Biochemist: The target is a thioesterase from Pilimelia terevasa: MTDDALPTAPAAPPPGRFAYDCPLRWSDMDAYGHVNNARFLTLYEEARVAMMFVDARVQGRPLFTAGVVIARQEVDYLRPVTYDTKAAAAAPATVRITLWPEDVRQASFAVRYEMHDGDTLVSRARSVLVAYDVAAERPRRLTDDELLFLHRSAADGAAGTAAPGVPAEVPAGGE

The starting design is a 70-residue minibinder: VEVLDARLVKAGEVELDARGRPRVLILVRARFRRDGRRREESLPFNIPAERVNSPRQFFHDLALEALRAR

Where do they meet?

Structural biologist: The binder lays a β-sheet against a target helix. Binder L25 and L27 cover target L148, with L25 also reaching H151 and R152, and L27 reaching D144. Binder P44 rests on H151. Salt bridges join binder K10, E15 and R29 to target D145, R152 and D144, respectively, while binder residues 40 to 42 meet the loop residues R141 and Q106. Every structure and outcome here is computed, with no assay behind it.

Biochemist: Estimate what G12→T + L27→M does to binding.

Structural biologist: It likely impairs it. Binder L27 packs against target D144 and L148, while G12 only grazes L148, and the variant has no reliable pose. Flexible methionine may fit less snugly, or threonine may strain the glycine's loop.

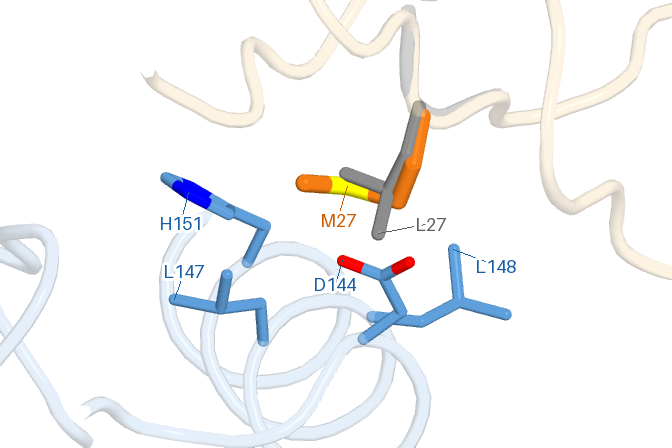
L27→M near target D144, L147, L148 and H151, with the old side chain gray, the new one orange and target residues blue. Dashes in these pictures mark polar contacts in a single prediction; the text follows the consensus of the predictions, so the two can differ.

Biochemist: Does A11→P + E41→K give the target a stronger partner than the parent?

Structural biologist: No, a far weaker one is predicted. Binder A11 brushes target L148 and E41 lies against Q106. Proline removes a backbone NH from a strand and lysine reverses a charge, so either could explain why the variant finds no convincing placement.

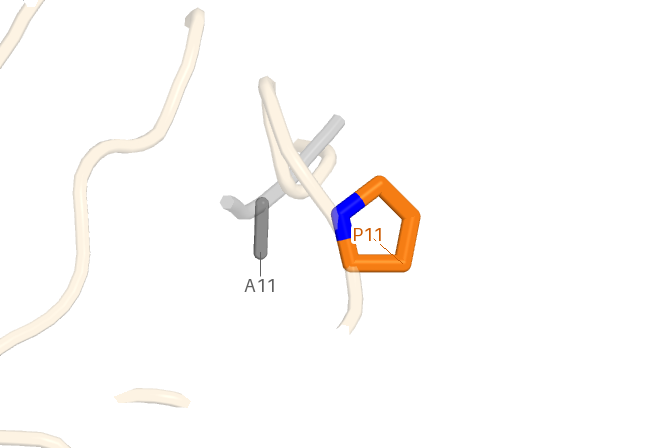
A11→P, with no target residue near enough to be drawn.

Biochemist: Does K10→P + E15→K + P44→L leave binding unchanged?

Structural biologist: No, predicted binding drops sharply, with no dependable pose. The mutations remove the side chains that bridge to target D145 and R152, replace the ring resting on H151 and put proline in a strand. I can't separate those effects.

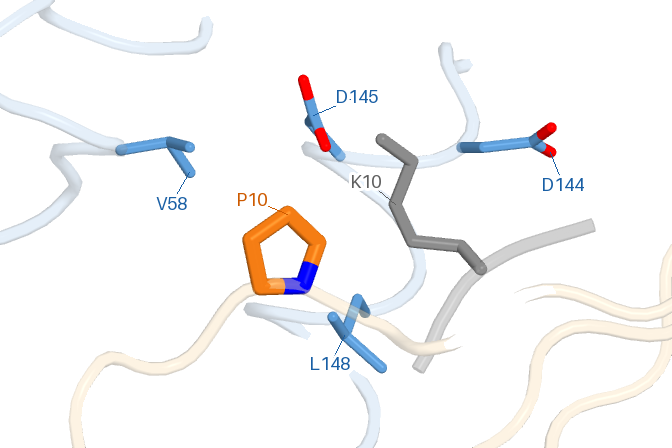
K10→P with target V58, D144, D145 and L148.

Biochemist: What would you estimate for V14→P + S42→T?

Structural biologist: It likely maintains binding, in a shifted pose. Binder S42 hydrogen-bonds to target D144 and, through the backbone, to Q106; T42 instead packs against L147, as L27 now does too. Binder E40 trades its backbone bond to R141 for a salt bridge, and E41 leaves Q106. Position 14 has no lasting contact either way. Gains and losses seem to cancel, and the parent stays.

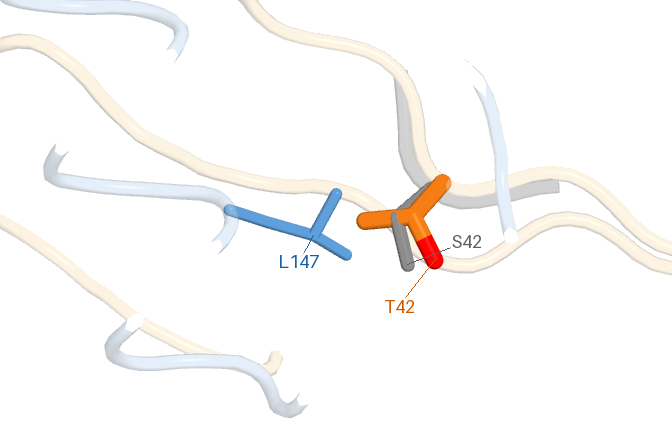
S42→T beside target L147.

Biochemist: Would L27→H + E40→L make a stronger partner?

Structural biologist: No, the prediction is a much weaker one, without a trustworthy pose. Polar histidine plausibly makes a poor cover for target L148. Binder E40 bonds to R141 through the backbone, which leucine could in principle preserve, so I suspect position 27 more.

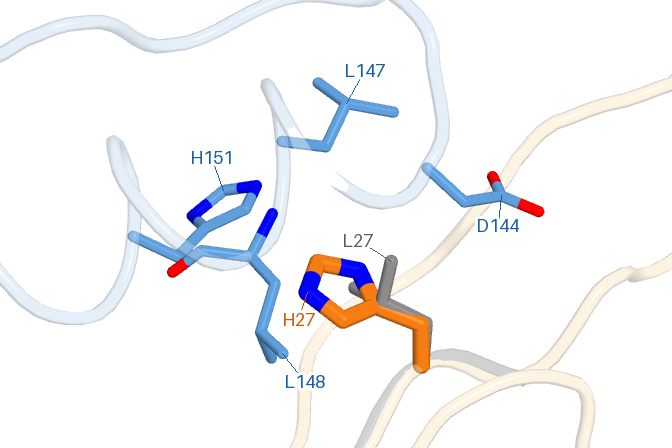
L27→H among target D144, L147, L148 and H151.

Biochemist: Is binding the same with V9→A + L25→M?

Structural biologist: No, it is expected to fall steeply, and the placement becomes uncertain. Binder L25 spans target L148, H151 and R152, a surface that may need leucine's branched shape. V9 hardly reaches D144, but alanine favors strands less than valine and could loosen the sheet.

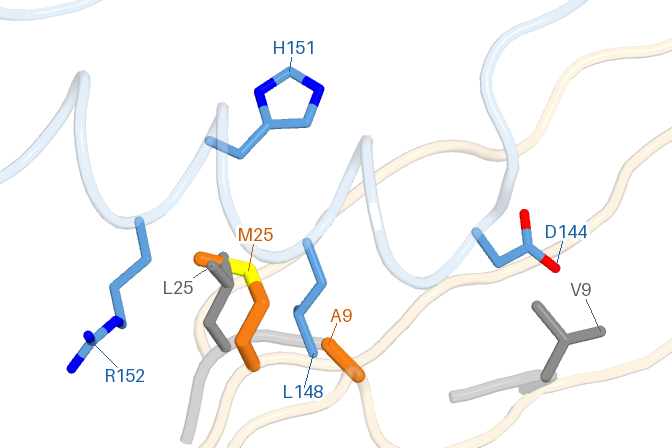
L25→M + V9→A with target D144, L148, H151 and R152.

Biochemist: How do you expect R29→L + S42→G to affect binding?

Structural biologist: It likely impairs it badly, and no clear pose emerges. Binder R29's salt bridge and S42's hydrogen bond both go to target D144. Neither new side chain can replace them, so that carboxylate may be left short of partners.

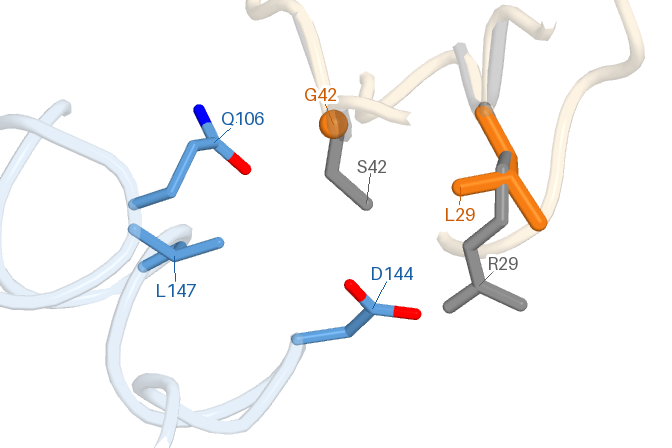
S42→G + R29→L near target Q106, D144 and L147.

Biochemist: Is A11→E + S42→T + P44→Y a stronger partner?

Structural biologist: No, it is modelled as far weaker, with no credible pose. T42 is tolerated in another variant, so suspicion falls on the other two. Glutamate puts charge near hydrophobic target L148, and tyrosine is much bulkier than the proline against H151.

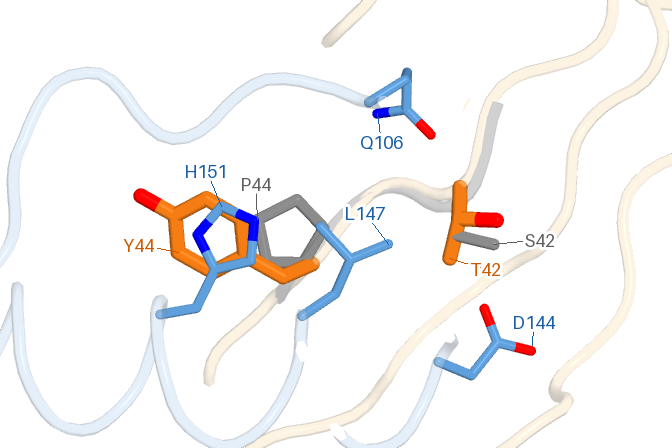
S42→T + P44→Y with target Q106, D144, L147 and H151.

Biochemist: Does binding hold steady with L27→N + E41→D?

Structural biologist: No, computed binding falls a long way, and the binder has no settled position. Asparagine offers target L148 a polar amide in place of leucine's hydrocarbon. Aspartate keeps position 41's charge but shortens its reach toward Q106. Both are also poor strand formers.

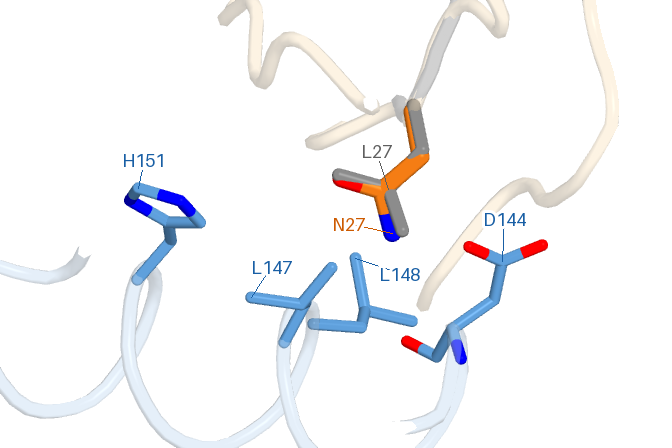
L27→N facing target D144, L147, L148 and H151.

Biochemist: What is your estimate for K10→M + N53→D?

Structural biologist: It likely improves binding, and this becomes the parent. Binder K10 packs against target D144 and pairs with D145. In a shifted pose, M10 gives up the salt bridge but packs against both aspartates and L148. Extra hydrophobic cover on L148 is a plausible reason, although position 53, with no steady contact before or after, could contribute indirectly.

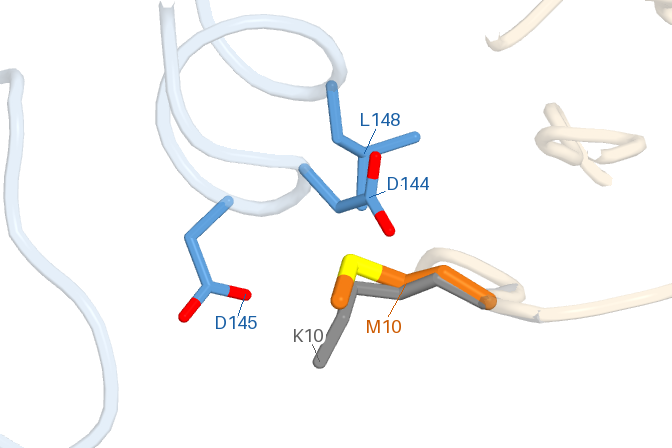
K10→M against target D144, D145 and L148.

Biochemist: Does E13→Q + E41→S + P44→Y give a stronger partner than this parent?

Structural biologist: No, a much weaker one is expected, and its pose is unreliable. Binder E13 loses its charge at the fringe of target R152, serine may not reach Q106, and tyrosine again replaces the compact proline on H151.

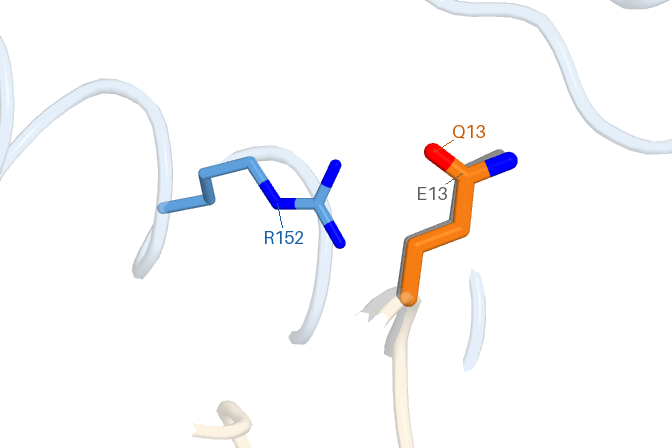
E13→Q near target R152.

Biochemist: Does P44→Y + N46→I leave binding as it is?

Structural biologist: No, predicted binding plunges, with no firm placement. Binder N46 has no regular target contact, and every variant carrying Y44 fares this badly. That suggests crowding around target H151, though Y44 never appears alone.

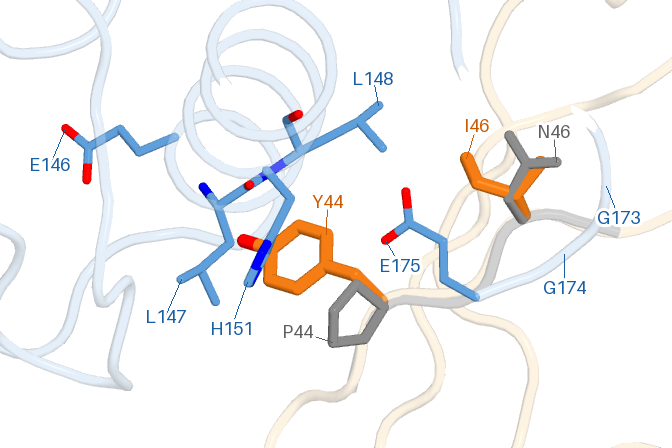
P44→Y + N46→I with target residues including E146, L147, L148 and H151.

Biochemist: Estimate the effect of E15→R + L16→E + S42→T.

Structural biologist: It likely improves binding, and all three mutations carry forward. Binder E15 pairs with target R152. As the pose shifts, R15 instead forms a salt bridge with D156 and packs against target P15 and R152, despite the like charge. T42 exchanges the D144 hydrogen bond for packing on L147 and keeps the backbone bond to Q106, while E40 loses its own to R141. Position 16 makes no steady contact. Arginine's reach to D156 may help, but no variant isolates it.

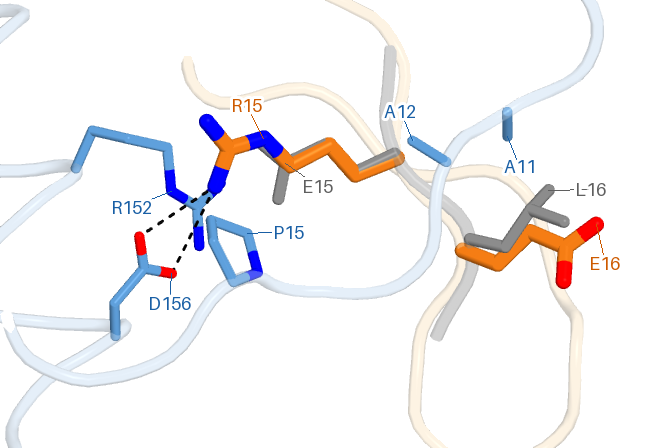
E15→R + L16→E with target A11, A12, P15, R152 and D156.

Biochemist: Would the target find a stronger partner in L25→H + L27→V?

Structural biologist: No, a far weaker one by prediction, and no pose is convincing. Both leucines cover target L148. Making one polar and the other shorter probably undermines the hydrophobic center of the interface.

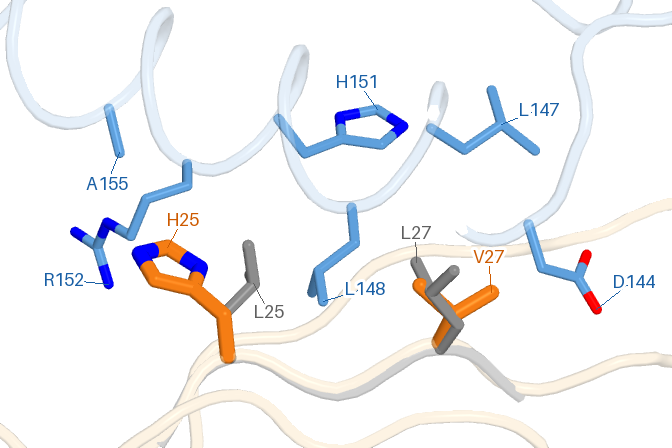
L25→H + L27→V with target D144, L147, L148, H151, R152 and A155.

Biochemist: Is binding unchanged by V9→L + E16→L + E40→W?

Structural biologist: No, modelled binding goes down heavily. Binder W40 packs against target R141, which E40 only skims. L9, like V9, just brushes D144, and position 16 still has no stable contact. But the pose moves, L25 comes off L148 and T42 loses its backbone bond to Q106. A gain at the edge seems not to repay the loss at the center.

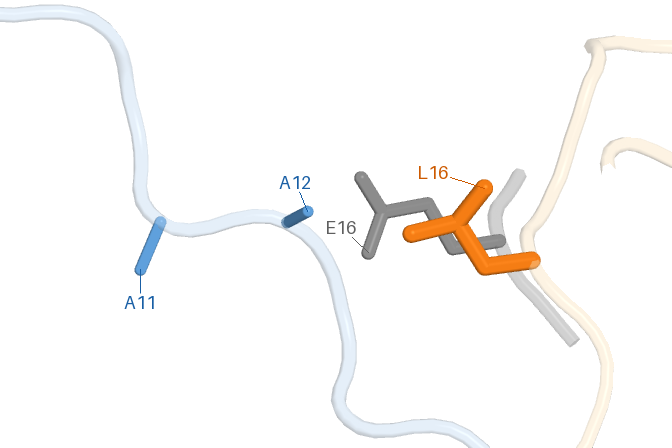
E16→L near target A11 and A12.

Biochemist: What do you estimate for M10→L + R70→Q?

Structural biologist: It likely improves binding and takes over as parent. Binder L10 touches the same target residues as M10, namely D144, D145 and L148, and position 70 has no consistent contact in either form. The pose shifts and T42 loses its backbone bond to Q106. Less flexible leucine might fit better, but the contacts don't explain the gain.

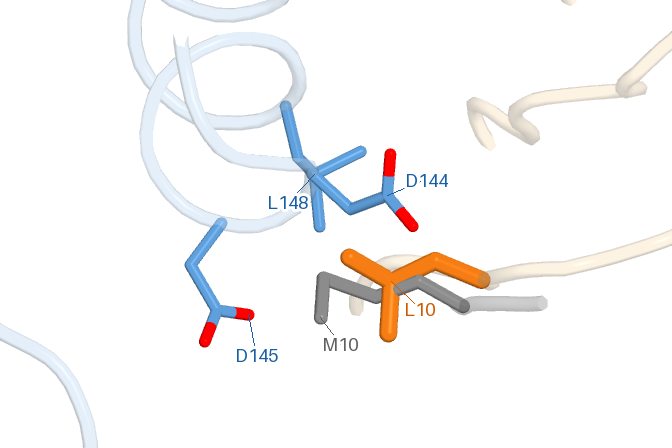
M10→L against target D144, D145 and L148.

Biochemist: Does L27→A + P44→K yield a stronger partner?

Structural biologist: No, it is predicted to be much weaker, with no well-defined pose. Alanine is probably too small to span target D144, L147 and L148 as L27 does, and lysine puts a long, charged chain where proline meets H151.

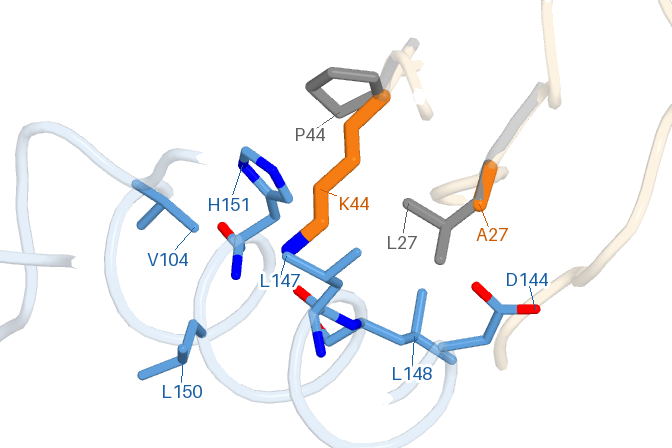
L27→A + P44→K with target V104, D144, L147, L148, L150 and H151.

Biochemist: Which design comes out best overall?

Structural biologist: The one carrying K10→L + E15→R + L16→E + S42→T + N53→D + R70→Q. Its interface is confidently modelled, and its predicted binding is far better than the starting design's. Its sequence is: VEVLDARLVLAGEVREDARGRPRVLILVRARFRRDGRRREETLPFNIPAERVDSPRQFFHDLALEALRAQ

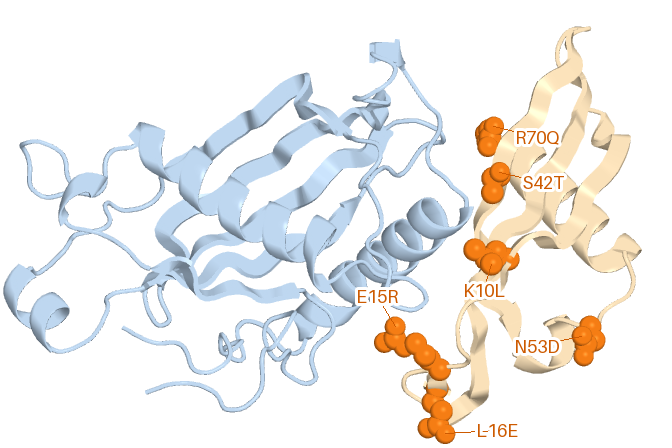
The final complex, with the target pale blue, the binder pale orange and side chains that differ from the start as orange spheres.

Biochemist: So what does this target want from a binder?

Structural biologist: The predictions favor hydrophobic cover for target L148, supplied by leucines at binder positions 10, 25 and 27. Position 10 also takes methionine, and its salt bridge to D145 is dispensable. Around that center, they favor threonine at 42 against L147, compact proline at 44 against H151, and arginines at 29 and 15 that pair with D144 and D156.

They disfavor replacing L25 or L27, even with other hydrophobic residues, along with larger side chains at 44, new prolines in the first strand and stripping D144 of its polar partners. Every variant altering E41 also fares poorly. Since the mutations always come in groups, these preferences are inferences, best supported where the pattern repeats, as at binder positions 27 and 44.